# Fitting a nanobody to a peanut peptidase A2 domain-containing protein

A surface that mixes hydrophobic side chains, exposed backbone and positive charges poses a chemical problem: a binder must cover the greasy parts without stranding polar groups away from water or a partner. Here that surface belongs to a peptidase A2 domain-containing protein from Arachis hypogaea, and the binder is a nanobody.

Target sequence: MSHLCPLYITTTLSGIKVNNILIDGGAAISLLPERMLIKVGKHPNDLIPRNIAVTDFNGTSTPARGLVTLTVKVGSSERNTVFVVVPSRASYNALLGRDWIHGVGAAFYCASECSSMDKRW

Starting nanobody: QVQLQESGGGLVQAGGSLRLSCAASERLSNFPLMGWYRQAPGKEREFVATIDDLGNPHYADSVKGRFTISRDNAKNTVYLQMNSLKPEDTAVYYCAAIRSRRGSIYFYWGQGTQVTVSS

The two are predicted to dock like this:
């Protein structure tokens, strides 16, 4: 088992409580499984269409359904985050990647100032 | 550097109670979320409970009604009151915290405290 353990939280996405949210500093972008779209109070018509795909570690590409912006609220801290909506079979209900961790697209600065117990992604 | 220090673990008989403490090296207002996770031998670390800086708790289904998470801002400490303990609760319990600073989120783990529940 590595020293980096994924952190699962329960918090709100645009006012809707969602459990099993994975914080993953190994991912550059945040993902919302398509099955969660209705559950967070969004409709497919709310999606901004994009011709993009998300590639996993196995090289498998999954075409995105589009983009949706959700407000991620953790306690008193909140920020808007763009989620790539994908027809994912992942066990998580949402993934918060480095775009969320570092704010509005600053995910590329994840490696500085971490210890083995204080990892910043 | 943020440090989280757990205490309060130990050996207890089934049906008993323990209170875990997690003392943070900074004000709790710096941590939008703090919580407890546990890891039994041969298993992955699993969520137990979190509490946000507004005082809202969340619990794993397996501990609802038996465990209570709370925070004491004056002592910079988060507590996990564990009642009606079962052998299945045996694990190393880790404190975790999410810190917001200068627009970035930082993630911290404590060193862990052993809880052993005997039948």
């Amino acid at each position: 088992m590595s020293h980096l353990c994924p952190l699962y939280i329960t918090t709100t996405l645009s006012g809707i409580k969602v459990n099993n949210i994975l914080i993953d500093g190994g991912a550059a972008i945040s993902l919302l499984p398509e099955r969660m779209l209705i559950k967070v109070g969004k409709h497919p018509n709310d999606l901004i269409p994009r011709n993009i795909a998300v590639t996993d570690f196995n090289g498998t590409s999954t075409p995105a359904r589009g983009l949706v912006t959700l407000t991620v609220k953790v306690g008193s801290s909140e920020r808007n985050t763009v989620f790539v909506v994908v027809p994912s079979r992942a066990s998580y209900n949402a993934l918060l990647g480095r775009d969320w961790i570092h704010g509005v697209g600053a995910a590329f600065y994840c490696a500085s100032e971490c210890s083995s117990m204080d990892k910043r992604w | 550097q943020v440090q989280l220090q757990e205490s309060g673990g130990g050996l207890v008989q089934a049906g008993g109670s323990l209170r875990l403490s997690c003392a943070a090296s900074e004000r709790l207002s710096n941590f939008p979320l703090m919580g407890w996770y546990r890891q039994a031998p041969g298993k992955e670390r699993e969520f137990v409970a979190t509490i946000d800086d507004l005082g809202n708790p969340h619990y794993a289904d397996s501990v609802k009604g038996r465990f209570t998470i709370s925070r004491d801002n004056a002592k910079n400490t988060v507590y996990l009151q564990m009642n009606s303990l079962k052998p299945e609760d045996t694990a190393v319990y880790y404190c975790a915290a999410i810190r917001s600073r200068r627009g970035s989120i930082y993630f911290y783990w404590g060193q862990g405290t052993q809880v052993t529940v005997s039948s």

All structures and binding outcomes here come from computation rather than measurement. Numbering is sequential along each chain and follows no antibody scheme.

Initially, the binder's first loop, CDR1, lies against target Ile9, Val74 and Ser77. CDR2 meets target Thr10, Lys17, Gly75 and Ser76, while CDR3 reaches Leu7, Arg79 and the helical residues Trp100 and Ile101. Each design is made from the best so far, called the reference, and its mutations carry forward only if it ranks higher.

## p.Leu33Tyr + p.Leu54Val + p.Ser104Glu

Consider p.Leu33Tyr + p.Leu54Val + p.Ser104Glu: it is predicted to hurt binding greatly. In the reference, binder Leu33 rests against target Ile9 and Val74, and binder Leu54 against Gly75 and Ser76. Tyrosine may crowd the first patch and valine fall short of the second, but the variant has no reliable pose to confirm either idea.

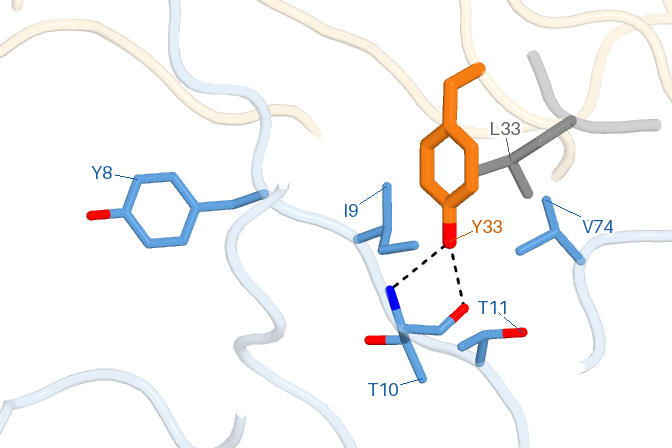
The p.Leu33Tyr site, with the old side chain gray, the new one orange, and target residues including Ile9 and Val74 blue. Here and below, any dashes link polar atoms that lie close in one sampled model; a bond that most other predictions lack is treated as absent in the text.

## p.His58Asn + p.Ile105Leu + p.Tyr106Asp

Against the reference, p.His58Asn + p.Ile105Leu + p.Tyr106Asp is predicted to leave binding about the same. Binder Asn58 replaces packing against target Lys17 with a hydrogen bond. Binder Leu105 keeps the backbone bond to target Ile101 but loses the packing there. The pose shifts, and binder Ser104 gains a hydrogen bond to target His102. Gains and losses may cancel, and the reference stands.

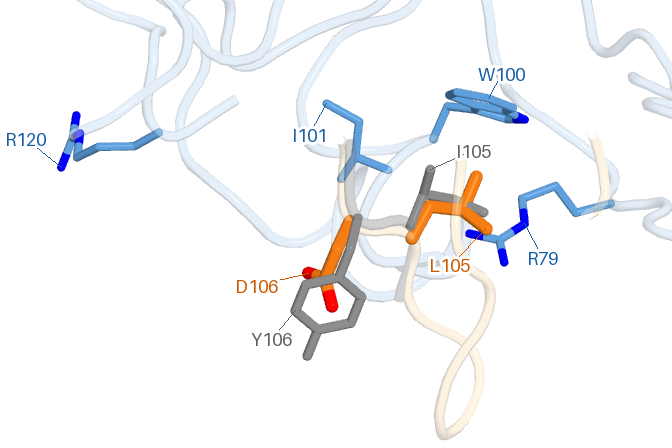
Mutations p.Ile105Leu + p.Tyr106Asp with target Arg79, Trp100 and Ile101.

## p.Leu54Asn + p.Ser104Tyr + p.Phe107Trp

The prediction for p.Leu54Asn + p.Ser104Tyr + p.Phe107Trp is much poorer binding. Binder Phe107 had covered target Leu7, while binder Ser104 only grazed Arg79, Ile101 and His102. No dependable complex emerges, perhaps because both CDR3 residues grow, or because position 54 turns polar.

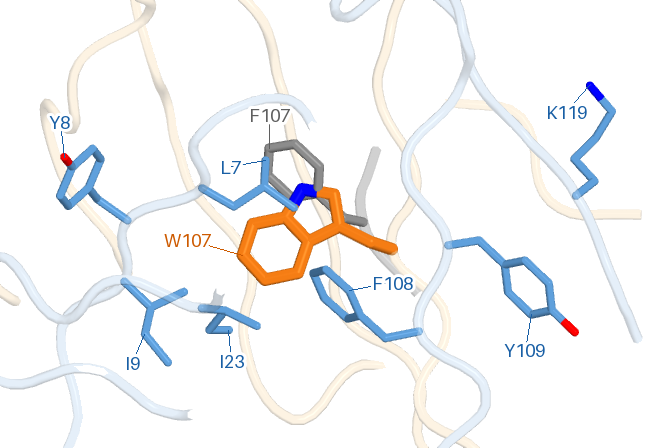
Mutation p.Phe107Trp with target Leu7, Ile9 and Ile23.

## p.His58Asn + p.Gly103Gln + p.Tyr108His

Within the binder, p.His58Asn + p.Gly103Gln + p.Tyr108His sharply decreases predicted affinity. The variant's placement is uncertain. Binder Asn58 was tolerated earlier and Tyr108 has no steady contact, so suspicion falls on Gly103, whose backbone hydrogen-bonds to target Arg79. Glycine may permit a loop shape that other residues resist.

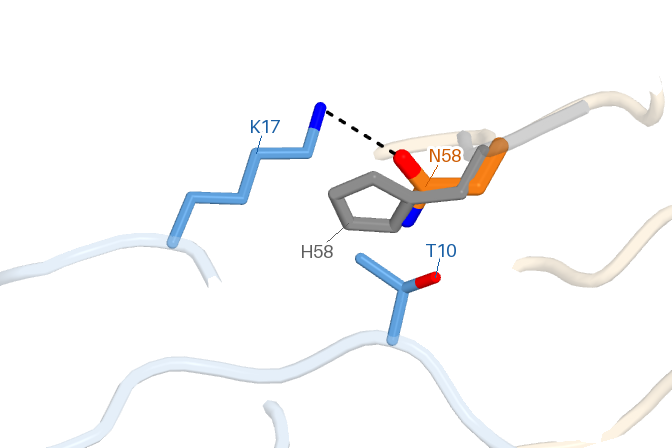
Mutation p.His58Asn with target Thr10 and Lys17.

## p.Asp52His + p.Phe107Trp

Take p.Asp52His + p.Phe107Trp, which is expected to hurt binding severely. Binder Asp52 had fitted against target Gly75, and binder Phe107 against Leu7. Both replacements are bulkier and may not fit, although no trustworthy pose is available to show it.

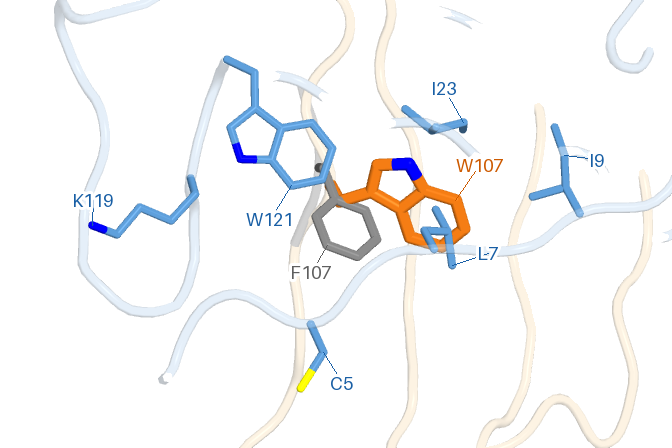
Mutation p.Phe107Trp, laid onto the reference pose, with target Cys5, Leu7 and Ile23.

## p.Ser100Lys + p.Ile105Leu

Compared with the reference, p.Ser100Lys + p.Ile105Leu is predicted to make a better binder. Binder Ser100 had brushed target Ser77 and Arg79, and lysine now puts a positive charge near that arginine, normally a liability. Binder Leu105 retains packing against target Arg79 and Trp100 and the backbone bond to Ile101. These contacts do not explain the gain. This design becomes the reference.

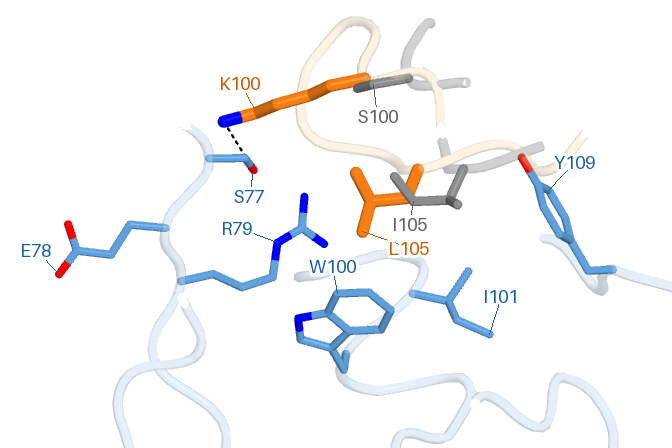
Mutations p.Ser100Lys + p.Ile105Leu with target Ser77, Arg79, Trp100 and Ile101.

## p.Leu33Gln + p.Tyr106Asp

The computed verdict on p.Leu33Gln + p.Tyr106Asp is far poorer binding. No convincing pose is found. Glutamine's amide probably suits target Ile9 and Val74 poorly, though the binder also loses Tyr106, which touches target Tyr109 in this reference.

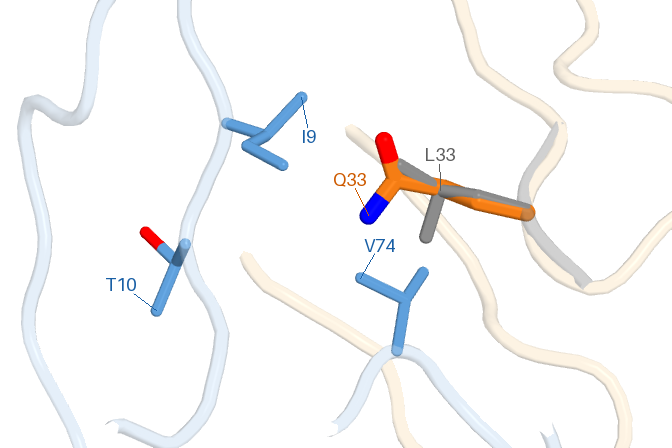
Mutation p.Leu33Gln, laid onto the reference pose, with target Ile9, Thr10 and Val74.

## p.Pro32Tyr + p.Phe107Met

The p.Pro32Tyr + p.Phe107Met change greatly lowers modelled affinity. Binder Pro32 had contacted target Val74 and Ser77, and binder Phe107 here spans Leu7, Ile23 and Ile101. Added bulk in CDR1 or the lost ring in CDR3 could be responsible, but the new geometry is unresolved.

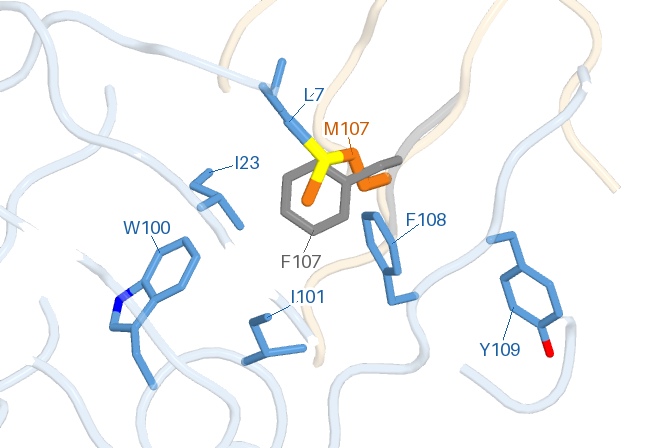
Mutation p.Phe107Met with target Leu7, Ile23 and Ile101.

## p.Pro32Val + p.His58Asn

Consider p.Pro32Val + p.His58Asn: it is predicted to help binding. The pose shifts, and binder Val32 only skims target residues Val74 to Ser77. Binder Asn58 stays against target Thr10 and adds a hydrogen bond to Lys17, a natural partner for its amide oxygen. That bond may contribute, though neither mutation is tested alone. Both enter the reference.

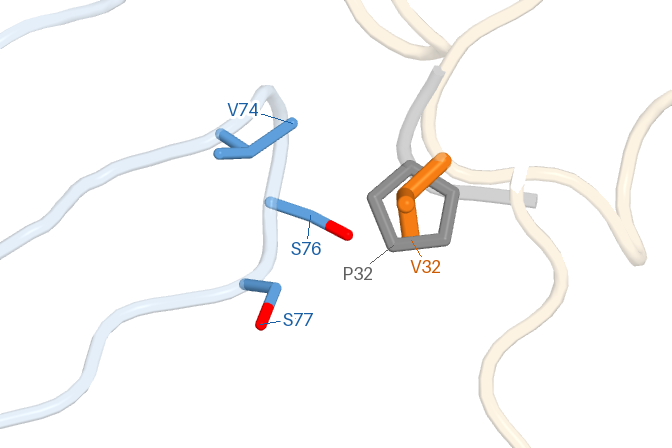
Mutation p.Pro32Val with target Val74, Ser76 and Ser77.

## p.Leu54Asp + p.Ile98Asn + p.Tyr108Pro

Against the reference, p.Leu54Asp + p.Ile98Asn + p.Tyr108Pro is predicted to leave a far poorer binder. Polar groups replace the hydrocarbon that met target Gly75, Ser76 and Leu7, and proline may distort CDR3. Without a credible pose, these effects remain conjecture.

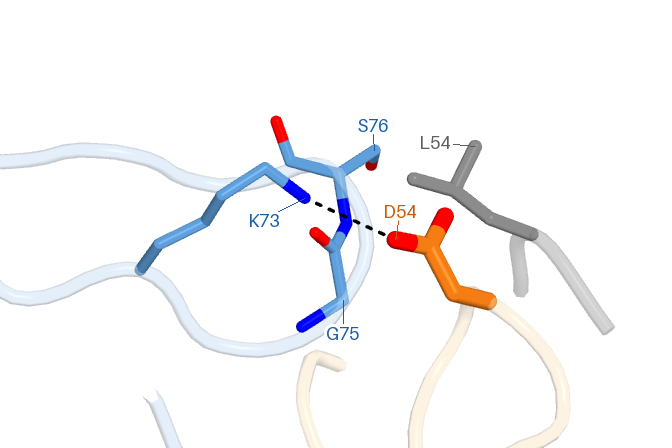
Mutation p.Leu54Asp with target Lys73, Gly75 and Ser76.

## p.Ser104Thr + p.Tyr106Asp

For p.Ser104Thr + p.Tyr106Asp, the prediction is poorer binding. Where serine made only glancing contact, binder Thr104 hydrogen-bonds to target His102 and the Ile101 backbone. Binder position 106 has no steady contact before or after, and binder Lys100 no longer sits near target Arg79. These seemingly favorable changes leave the loss unexplained.

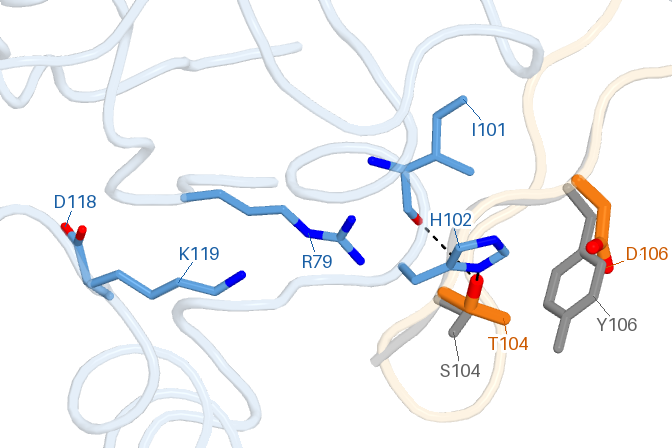
Mutations p.Ser104Thr + p.Tyr106Asp with target Arg79, Ile101 and His102.

## p.Asp52Glu + p.Asn58Arg

Within CDR2, p.Asp52Glu + p.Asn58Arg strongly decreases computed affinity. Binder Glu52 and Arg58 gain hydrogen bonds to the backbones of target Gly75 and Thr10, respectively. However, arginine exchanges the bond to target Lys17 for a close like charge. Repulsion, or the extra length at 52, may outweigh the new bonds.

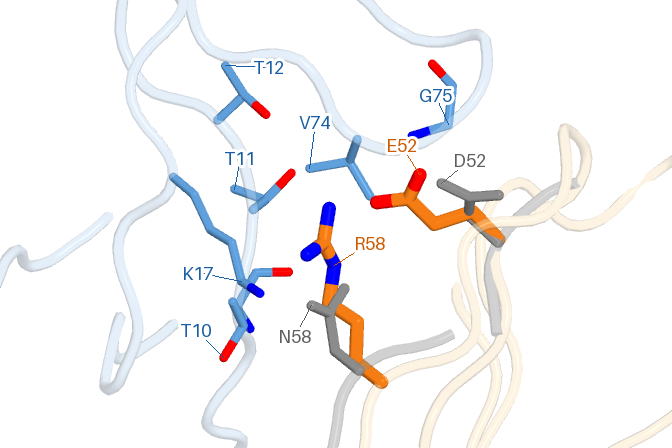
Mutations p.Asp52Glu + p.Asn58Arg with target Thr10, Lys17 and Gly75.

## p.Leu33Glu + p.Tyr106Asn

Take p.Leu33Glu + p.Tyr106Asn, which is expected to hurt binding greatly. The complex cannot be modelled with confidence. Binder Tyr106 has no steady contact in this reference, so the likelier cause is a charge replacing leucine beside hydrophobic target Ile9 and Val74.

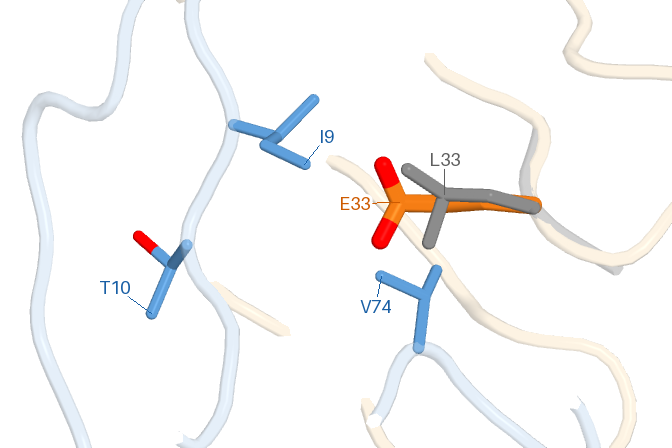
Mutation p.Leu33Glu with target Ile9, Thr10 and Val74.

## p.Asp52Gln + p.Tyr108Leu

Relative to the reference, p.Asp52Gln + p.Tyr108Leu is predicted to give a much weaker binder. Binder Gln52 stays against target Gly75, reaches Val74, and hydrogen-bonds to Thr11 and the Gly75 backbone. Binder position 108 still lacks a steady contact. The richer contacts do not account for the result, though every design that enlarges Asp52 fares badly.

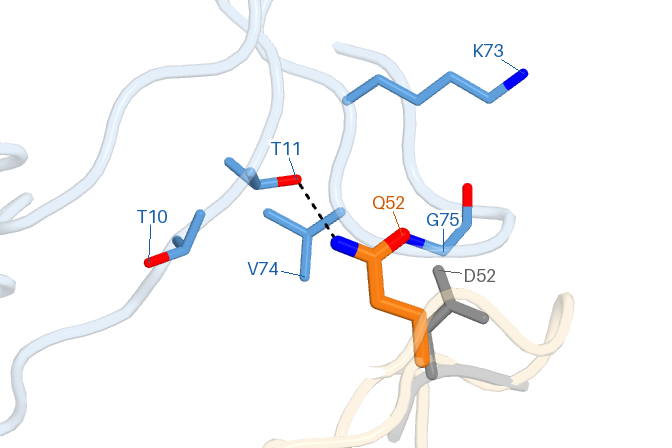
Mutation p.Asp52Gln with target Thr11, Val74 and Gly75.

## p.Asn58Thr + p.Ser104Met + p.Phe107Ser

The computed verdict on p.Asn58Thr + p.Ser104Met + p.Phe107Ser is far poorer binding. In a shifted pose, binder Thr58 lacks the bond to target Lys17, and binder Ser107 scarcely reaches Leu7, giving up Ile23 and Ile101. New packing of binder Met104 against target His102 apparently cannot compensate.

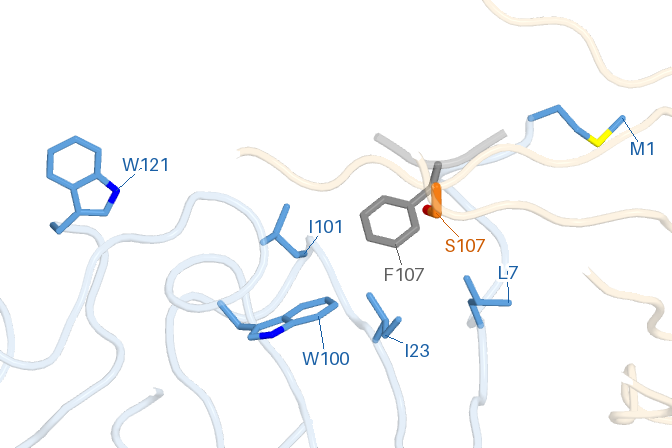
Mutation p.Phe107Ser with target Leu7, Ile23 and Ile101.

## p.Gly103Tyr + p.Leu105Arg

Within CDR3, p.Gly103Tyr + p.Leu105Arg steeply reduces predicted affinity. Both original residues contacted target Arg79, and the variant has no well-defined pose. Tyrosine may restrict the loop, while arginine may repel that target residue.

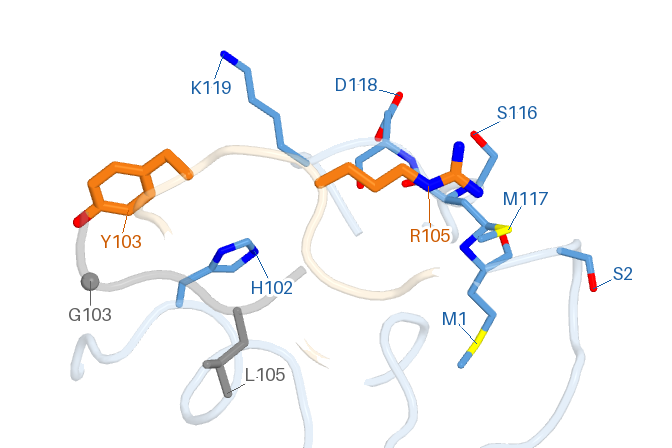
Mutations p.Gly103Tyr + p.Leu105Arg, laid onto the reference pose, with target Ser2, His102 and Asp118.

## p.Ile98Leu + p.Leu105Ile + p.Phe107Tyr

Consider p.Ile98Leu + p.Leu105Ile + p.Phe107Tyr: it is predicted to help binding. Binder Leu98 extends its position's contact from target Leu7 to Ile9 and Ile23. Binder Tyr107 leaves target Ile101 but keeps a ring against Leu7 and Ile23 and hydrogen-bonds to the Cys5 backbone. Binder Ile105 preserves leucine's contacts, while binder Tyr106 now meets target Ile101. Fuller hydrophobic coverage and the added bond plausibly contribute, and all three mutations are kept.

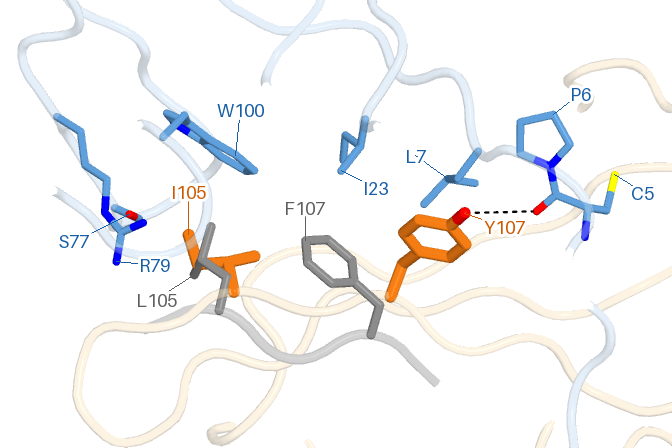
Mutations p.Leu105Ile + p.Phe107Tyr with target Cys5, Leu7, Ile23, Arg79 and Trp100.

## What this target asks of a binder

The best design carries p.Pro32Val + p.His58Asn + p.Ile98Leu + p.Ser100Lys + p.Phe107Tyr. It has a confidently modelled interface and is predicted to bind far better than the start.

Final sequence: QVQLQESGGGLVQAGGSLRLSCAASERLSNFVLMGWYRQAPGKEREFVATIDDLGNPNYADSVKGRFTISRDNAKNTVYLQMNSLKPEDTAVYYCAALRKRRGSIYYYWGQGTQVTVSS

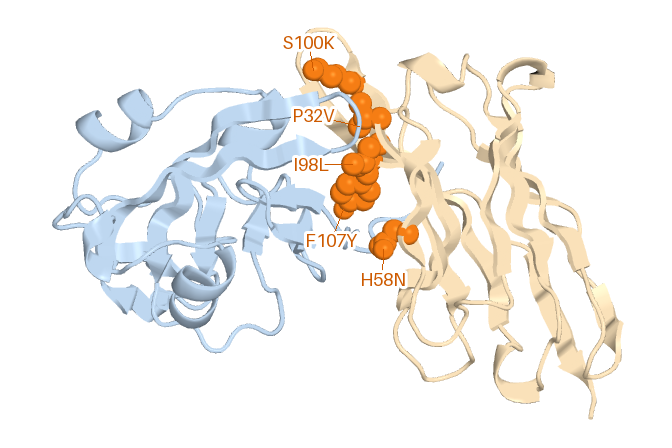
The whole final complex, with the target pale blue, the binder pale orange, and side chains that differ from the start as orange spheres.

The predictions favor hydrophobic cover for target Leu7, Ile9, Ile23 and Val74, supplied by binder Leu33, Leu98 and tyrosine or phenylalanine at 107. The binder's framework residues Tyr37, Arg45 and Trp109, never varied, add contacts around target Cys5 and Leu7. CDR3 does best with Gly103, a small Ser104, and isoleucine or leucine at 105, facing target Arg79 and the helix. In CDR2, a short Asp52, hydrogen-bonding Asp53 and nonpolar Leu54 hold the target's Gly75–Ser76 loop, while neutral Asn58 partners target Thr10 and Lys17.

The predictions disfavor polar replacements at binder positions 33, 54 and 98, tyrosine at 32 or 33, larger residues at 52, 103 and 104, arginine at 58 or 105, and tryptophan or a nonaromatic residue at 107. Because the mutations come in groups, each preference is an inference, and extra hydrogen bonds alone do not ensure better predicted binding.